Interviewer: An aspartate sits between two valines on a strand of our target, a charge in a largely nonpolar site. The target is a RES domain-containing protein from Alphaproteobacteria, possibly just one domain of it, and the binder is a 63-residue minibinder.

The target sequence is: MKLNTAAITDVRIAFRPKTYKRIFSSAFSGTPLGTGPGAARFSSIDGNFNTLYAAVSLATAIAETIIRDRFEGGGPRLLFSSELTGRSVAEISATAPLDLIDLRTDGCFKLGVSTDIASAKGWNLSRELAQYIHDHTTVDGFLYRSRLTGFNCVAIFDRAIASKLMGDNVVELTATPDLTVALLELSVDVVIR

The starting binder is: MRIIEWLFENALKYKKWTRKQIEKLAAAIKKTLSKDERGRIKKRLKKKFKNNKKWKFLLKLLF

Predicted starting complex, target first:
Amino acid sequence: MKLNTAAITDVRIAFRPKTYKRIFSSAFSGTPLGTGPGAARFSSIDGNFNTLYAAVSLATAIAETIIRDRFEGGGPRLLFSSELTGRSVAEISATAPLDLIDLRTDGCFKLGVSTDIASAKGWNLSRELAQYIHDHTTVDGFLYRSRLTGFNCVAIFDRAIASKLMGDNVVELTATPDLTVALLELSVDVVIR
Amino acid sequence: MRIIEWLFENALKYKKWTRKQIEKLAAAIKKTLSKDERGRIKKRLKKKFKNNKKWKFLLKLLF
């Protein structure tokens, strides 16, 4: 990937997420910080690192993981209850400042990379950026805004998890009234199925 | 079945709510639902859970 490497220092920020929300399979409820191989927005192309994702709010986490683009086109804003079961929510906080590439405003422009990095449905360019940053810097990951809600998300490289993150307050997604709050905020209803 | 009824029924089944969670939910209900919608939902939930003292208390706090 070609980028303006001189700008990397300019777009780094020390950031401490506090009680960010991570949705994950209830099968891993004992390991809320656990990561595995994946192919999401800032995931490794070469398979040499894993990435942990979290959002500033449960509504944004639901938008990013469960809903995504399904309501595009103006159809009914419904989820089946079966899409919510079997999932857990953890609260993710920094125990030390994370060193993140800040893509929330003009970071892509300054780096000379596609402004689609955080906003495209496809992840080819964002994964190329993640692979480059992971391999050529000591950066801990990315701070960006959800293309779906406009609120903060983090993508944290696994090398930073043990020393800089904690996860607690694991709860089944369907067992918390916070789910109702989030779905009301997103204008989403549930069908029992 | 109404979305709010399902979420309340499911949440009460599995976990005790904190005061902070109740306050957030009450605010979200007021922000997103009209007075008429809140009244109708409260009435249906009150009828459905009429023999549950905990639920009666929660309905008063939420609506």
């Amino acid at each position: 990937m070609k980028l303006n490497t001189a700008a990397i220092t300019d777009v780094r920020i020390a950031f401490r997420p506090k009680t960010y929300k991570r949705i994950f399979s209830s099968a891993f409820s004992g390991t809320p910080l656990g990561t595995g191989p994946g192919a999401a927005r800032f995931s490794s192309i070469d398979g040499n690192f894993n990435t942990l994702y979290a959002a500033v709010s449960l509504a944004t986490a639901i938008a990013e993981t469960i809903i995504r683009d399904r309501f595009e086109g103006g159809g009914p804003r419904l989820l089946f209850s079966s899409e919510l079961t079997g999932r857990s929510v953890a609260e993710i906080s920094a125990t030390a400042p994370l060193d993140l590439i800040d893509l929330r405003t003009d970071g892509c422009f300054k780096l000379g990379v596609s402004t689609d990095i955080a906003s495209a449905k496809g992840w080819n360019l964002s994964r190329e950026l993640a692979q480059y940053i992971h391999d050529h810097t000591t950066v801990d990951g990315f701070l960006y805004r959800s293309r779906l809600t406009g609120f903060n998300c983090v993508a944290i490289f696994d090398r930073a998890i043990a020393s800089k993150l904690m996860g607690d307050n694991v709860v089944e997604l369907t067992a918390t009234p916070d789910l109702t709050v989030a779905l009301l905020e997103l204008s989403v209803d549930v069908v029992i199925r | 079945m109404r979305i709010i009824e399902w979420l309340f029924e499911n949440a009460l089944k599995y976990k005790k709510w904190t005061r902070k969670q109740i306050e957030k939910l009450a605010a979200a209900i007021k922000k997103t639902l009209s007075k008429d919608e809140r009244g109708r939902i409260k009435k249906r939930l009150k009828k459905k859970f009429k023999n549950n003292k905990k639920w009666k208390f929660l309905l008063k706090l939420l609506f």

How do they meet?

Designer: The structures are models, and every verdict on binding comes from computation rather than measurement. That aspartate is the target's D189, and the binder's I3 lies against it. On the binder's first helix, W6 nestles among target S81, L84, V190 and I192, while L7 covers L179 and T180. Its second helix follows the target from P177 to L184. Each step makes substitutions in the template, the best binder so far.

Interviewer: Would you expect I3R+W6R+W17F+Q21D to help this binder engage the target?

Designer: No, it should hinder engagement greatly. In the template, I3 touches target D189 and V190, W6 occupies its mostly nonpolar patch, W17 and Q21 rest against P177, and Q21 hydrogen-bonds to T176. The variant has no reliable bound model. Putting a charge in place of the tryptophan ring at 6 may be costly, but these substitutions cannot be separated.

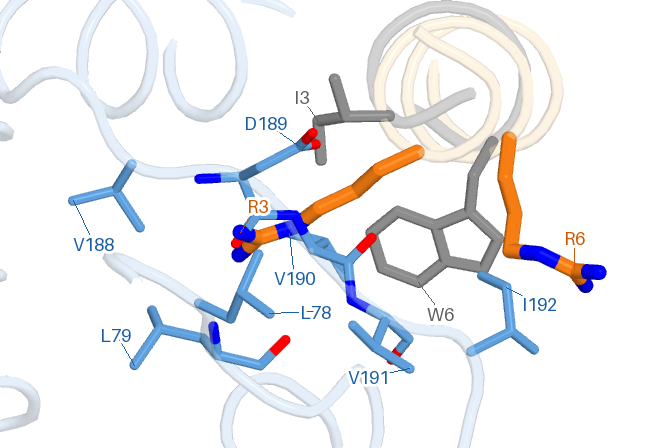
I3R and W6R near target V188 to I192, with old side chains gray, new ones orange and target residues blue. Each close-up shows one of several predicted models, with close polar atoms joined by dashes; a bond that most other predictions lack is treated as absent in the text.

Interviewer: Categorise N10F+A28G: affinity-enhancing, affinity-reducing, or affinity-neutral.

Designer: Predicted to be strongly affinity-reducing. N10, on the first helix, touches target T174, and A28, on the second, touches V181. No dependable placement emerges afterwards. Phenylalanine might crowd the threonine, while glycine removes a methyl group and tends to loosen helices. Either could be responsible.

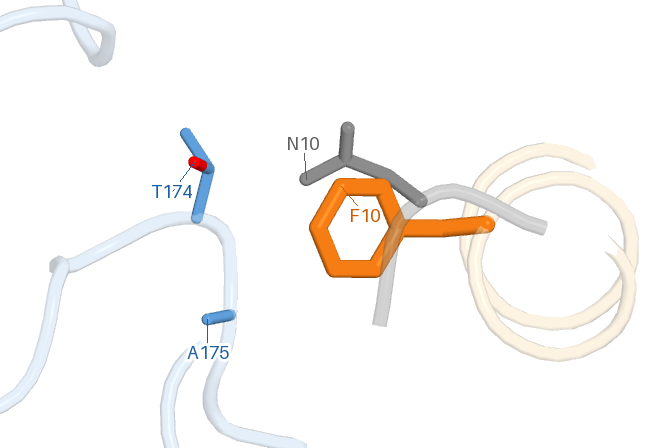
N10F beside target T174 and A175.

Interviewer: Could A28N alone give the binder a tighter hold?

Designer: No, a far looser hold is predicted. The alanine meets target V181, whereas the asparagine variant finds no convincing position. I infer that a larger, polar group suits this nonpolar contact poorly, and asparagine is also a weaker helix former.

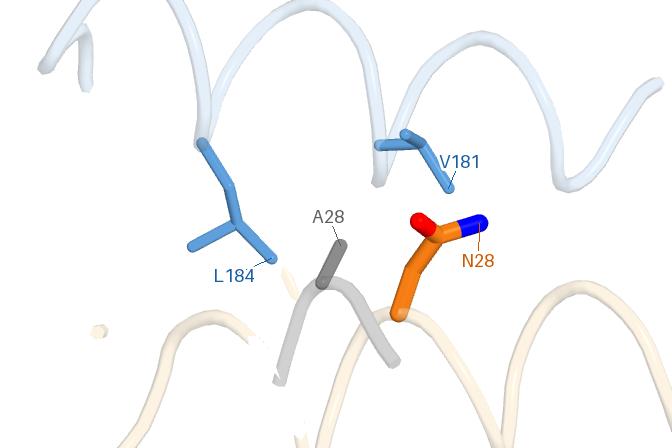
A28N with target V181 and L184.

Interviewer: Would you expect N10M to help?

Designer: No, predicted engagement seems unaffected. Methionine lies against target T174 just as asparagine does, so a flexible nonpolar chain can apparently stand in for the amide here. The starting design remains the template.

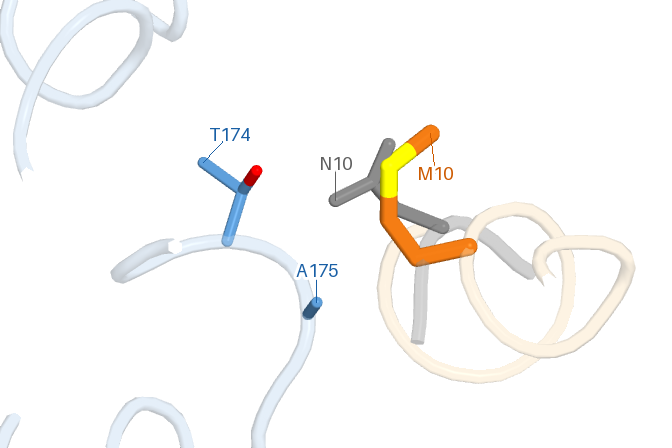
N10M next to target T174 and A175.

Interviewer: How would you categorise I3R by itself?

Designer: Affinity-enhancing in the prediction, and it enters the template. Isoleucine in this N-terminal loop sits against target D189 and V190, yet arginine only grazes them. The gains lie elsewhere: R2 reaches D189, W6 adds L179, and L7 makes a backbone hydrogen bond with T180, although Q21 loses its bond to T176. The binder seems to settle differently, perhaps helped by positive charge near the aspartate. This also suggests that the other substitutions caused the first step's loss.

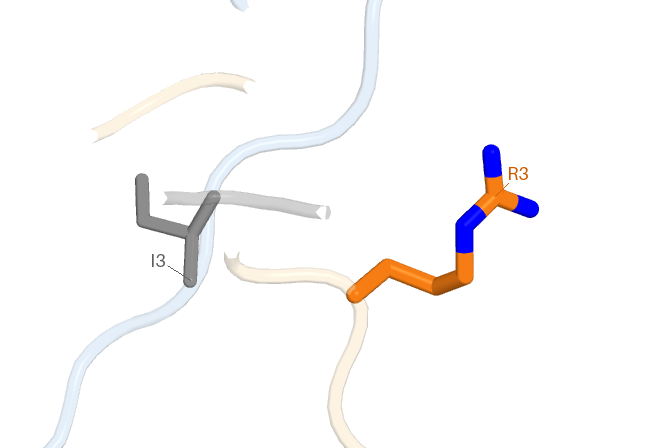
I3R, with the old binder laid onto the new pose.

Interviewer: Could L12F+Y14N tighten the hold?

Designer: Yes, a tighter hold is expected, and both are carried forward. Position 12, on the first helix, has no lasting target contact before or after. In the following loop, Y14 covers target A175, T176 and P177, which asparagine gives up. Meanwhile, binder K15 meets A175 and hydrogen-bonds to the backbone of T174, and R3 reaches V191. F8 and A11 lose contacts. Removing the ring may make room for K15, but neither substitution can take the credit alone.

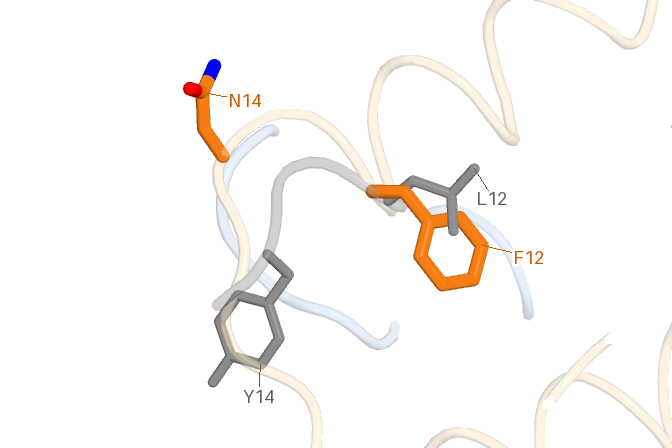
Y14N and L12F, with the old binder laid onto the new pose.

Interviewer: Should R2E+K24E+T32L+I41M help engagement?

Designer: No, it should hinder it severely. The template has salt bridges from R2 to target D189 and from K24 to D178. T32 touches target L184, while I41, on the third helix, makes no regular contact. The variant cannot be placed with confidence. The glutamates would put negative charge opposite both aspartates, so repulsion is plausible, though the other substitutions may contribute.

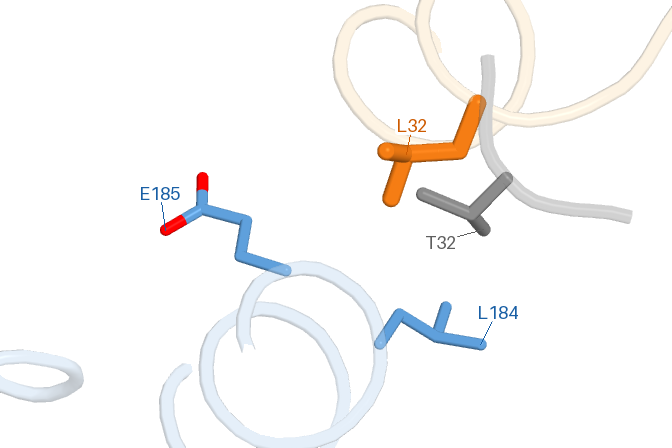
T32L beside target L184 and E185.

Interviewer: Which category fits R3M+I4H+W6M+K24F?

Designer: Affinity-reducing, by a wide predicted margin. R3 has a backbone hydrogen bond with target D189, I4 brushes that residue, W6 fills its patch, and K24 pairs with D178. No trustworthy complex results from the substitutions. They remove positive charges near the aspartates and replace a broad ring with a slender chain, probably weakening several anchors together.

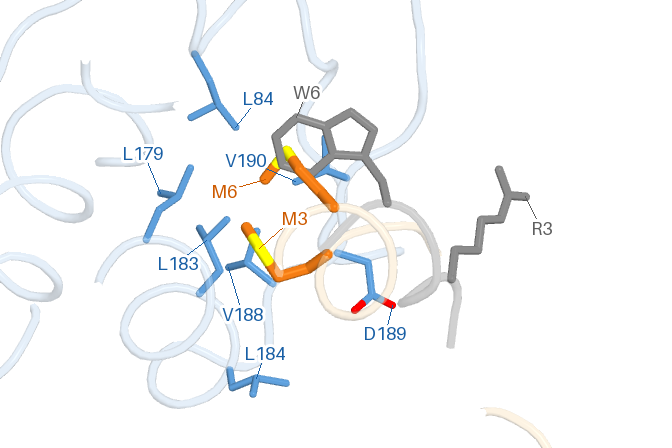
R3M and W6M with target L84, L179, L183, L184 and V188 to V190.

Interviewer: Could W6R+N10Q give a tighter hold?

Designer: No, the modelled hold is much looser. W6 contacts target S81, L84, L179, V190 and I192, but arginine keeps none of them consistently. N10 hydrogen-bonds to the backbone of T174, while glutamine merely skims I192. Binder K15 gains P177, but R2's salt bridge and R3's backbone bond to D189 disappear. I suspect chiefly the charge at a nonpolar patch, although the longer amide may matter too.

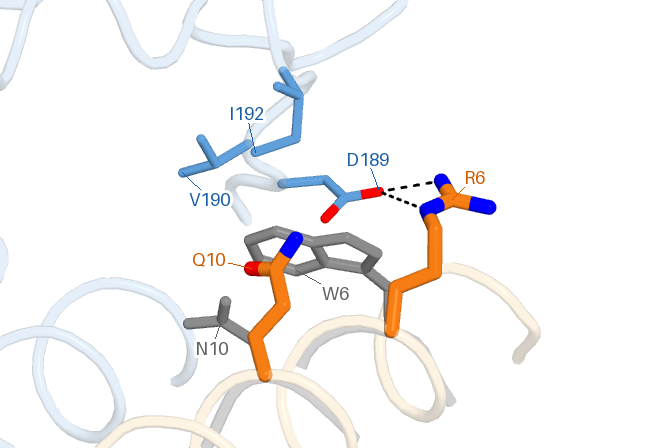
W6R and N10Q near target D189, V190 and I192, with the old binder laid onto the new pose.

Interviewer: Would you expect R2T+R3F to help?

Designer: No, it should hinder engagement markedly. Both arginines engage target D189, R2 by a salt bridge and R3 by a backbone hydrogen bond, and R3 also touches V191. Their replacement leaves the binding position uncertain. Neither threonine nor phenylalanine can balance the aspartate's charge, which is a likely explanation.

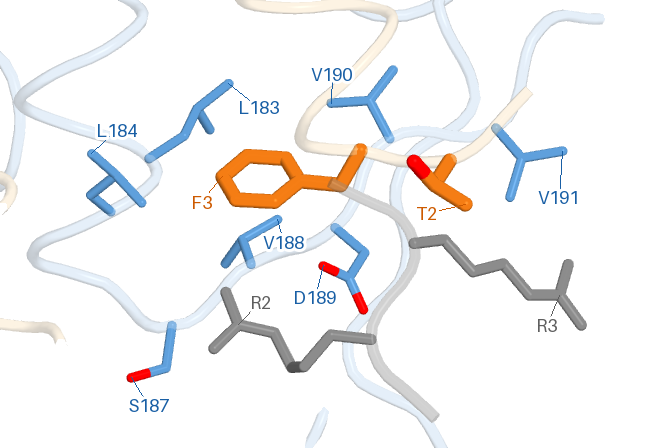
R3F and R2T with target L183, L184 and S187 to V191.

Interviewer: Categorise R2K.

Designer: Affinity-reducing, as computed. Arginine lies against target D189 and forms a salt bridge, whereas lysine makes no persistent contact. Binder R3 also loses V191, and L33 loses L184. Charge alone appears insufficient: arginine's longer reach and flat guanidinium group may be better at holding the carboxylate.

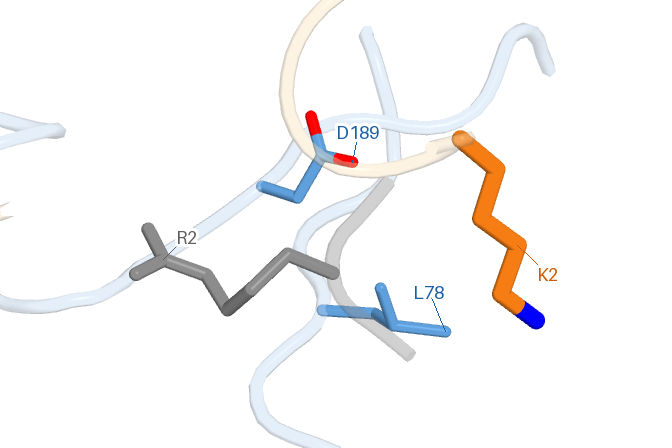
R2K near target L78 and D189, with the old binder laid onto the new pose.

Interviewer: Could I4V+A11G+K50G+F63Q tighten the hold?

Designer: Yes, the prediction is a tighter hold, and this becomes the template. On the first helix, I4 grazes target D189, and valine grazes L184 as well. Position 11 only skims T180 either way, and loop positions 50 and 63 have no regular target contact. Elsewhere, binder R2 gains S187, A28 gains L184, and Q21 hydrogen-bonds to D178, while R3 loses V191, K24 loses V181 and L25 loses T180. Smaller side chains might let the helices resettle, but the contacts offer no clear explanation.

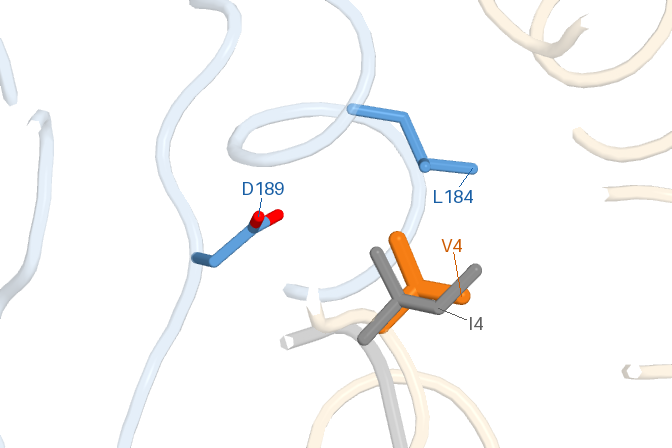
I4V with target L184 and D189.

Interviewer: Would you expect Q21E to improve engagement?

Designer: No, it should hinder it greatly. Q21, on the second helix, rests against target P177 and hydrogen-bonds to D178. With glutamate, no credible bound arrangement appears. The shape is almost the same, but an amide able to donate a hydrogen bond becomes a carboxylate that would probably repel the aspartate.

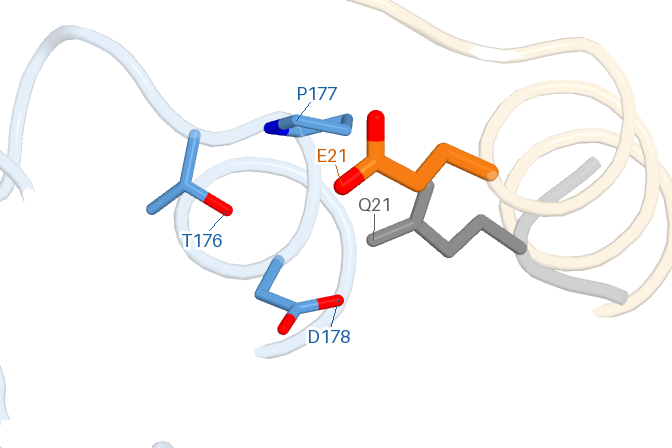
Q21E beside target T176, P177 and D178.

Interviewer: Where does L25F fall among the categories?

Designer: Strongly affinity-reducing in the model. Leucine touches target V181, while phenylalanine spreads across T180, V181 and L184, and binder I29 also reaches L184. However, the first helix pays: W6 loses S81, L7 loses its backbone bond with T180, and N10 loses its bond to T174. The ring may act as a wedge, gaining local contact while displacing more valuable interactions.

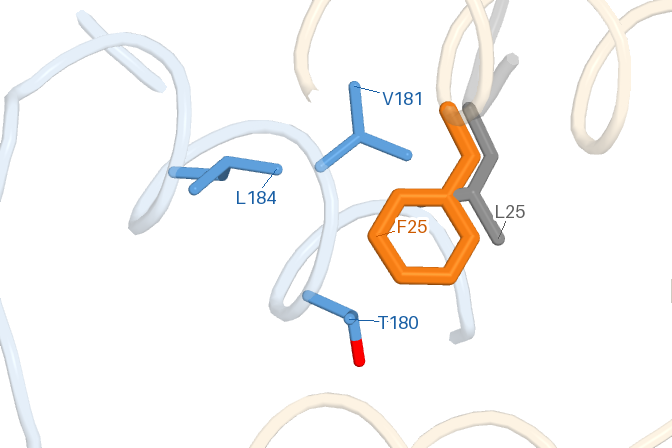
L25F against target T180, V181 and L184.

Interviewer: Could R3K+F8I+Q21E+L25A give a firmer hold?

Designer: No, a much looser one is expected. In the template, R3 meets target D189, F8 meets L184, Q21 bonds to D178, and L25 touches V181. The variant has no well-defined position. Q21E alone already brings a large predicted loss, so we learn little about the lysine or the smaller nonpolar side chains.

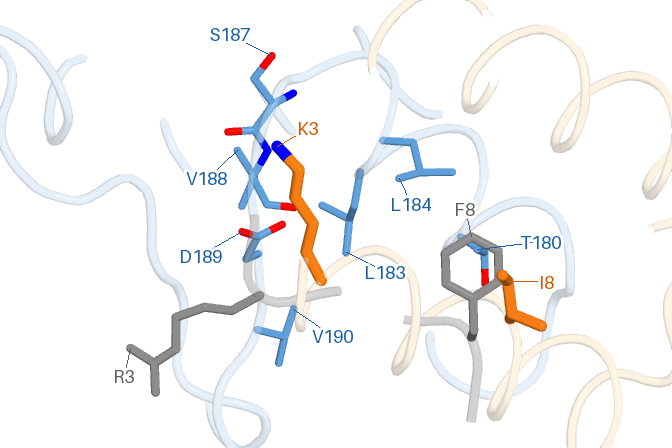
R3K and F8I with target T180, L183, L184 and S187 to V190.

Interviewer: Would you expect W6R+Q21E to help?

Designer: No, it should hinder engagement substantially, and no reliable complex is found. The substitutions remove the ring from the patch around target L84 and V190, and the amide from beside D178. Both look chemically unfavorable, but Q21E could account for the result by itself.

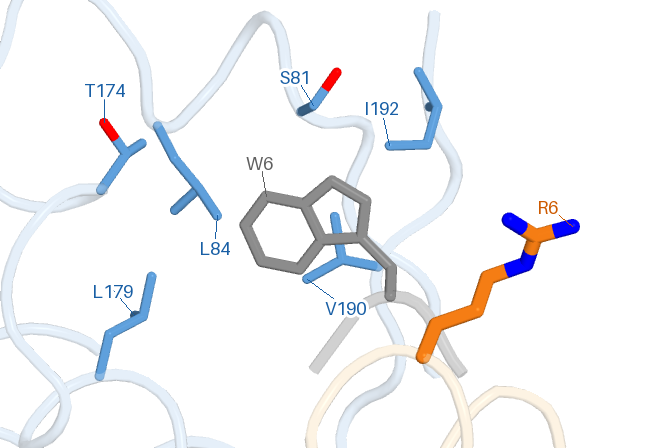
W6R among target S81, L84, T174, L179, V190 and I192.

Interviewer: Which design comes out best overall?

Designer: The one carrying I3R+I4V+A11G+L12F+Y14N+K50G+F63Q. It is predicted to bind far better than the start, and its interface is modelled with confidence.

Its sequence is: MRRVEWLFENGFKNKKWTRKQIEKLAAAIKKTLSKDERGRIKKRLKKKFGNNKKWKFLLKLLQ

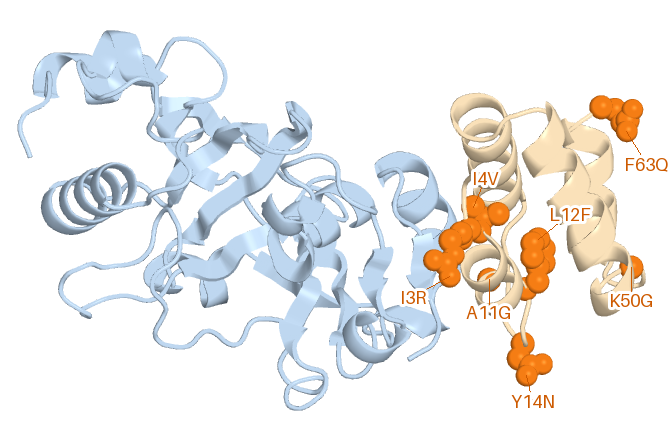
The whole final complex, with the target pale blue, the binder pale orange, and side chains that differ from the start as orange spheres.

Interviewer: What does this target want from a binder?

Designer: The predictions favor arginines at binder positions 2 and 3, beside target D189, with lysine a poorer choice at 2. They favor keeping W6 in the patch around L84, L179, V190 and I192, although it is never substituted alone. L7 and F8 supply nonpolar contact around L184, and W17 covers P177 and T180. N10 and K15 hydrogen-bond to the backbone of T174, though methionine is tolerated at 10 in the starting design.

Along the second helix, they favor a neutral amide at 21 facing target D178, a medium nonpolar side chain at 25 against V181, and a small alanine at 28 by L184. They argue against acids facing either aspartate, charge in the tryptophan's patch, asparagine at 28, and extra bulk at 25 that comes at the expense of the first helix's hydrogen bonds.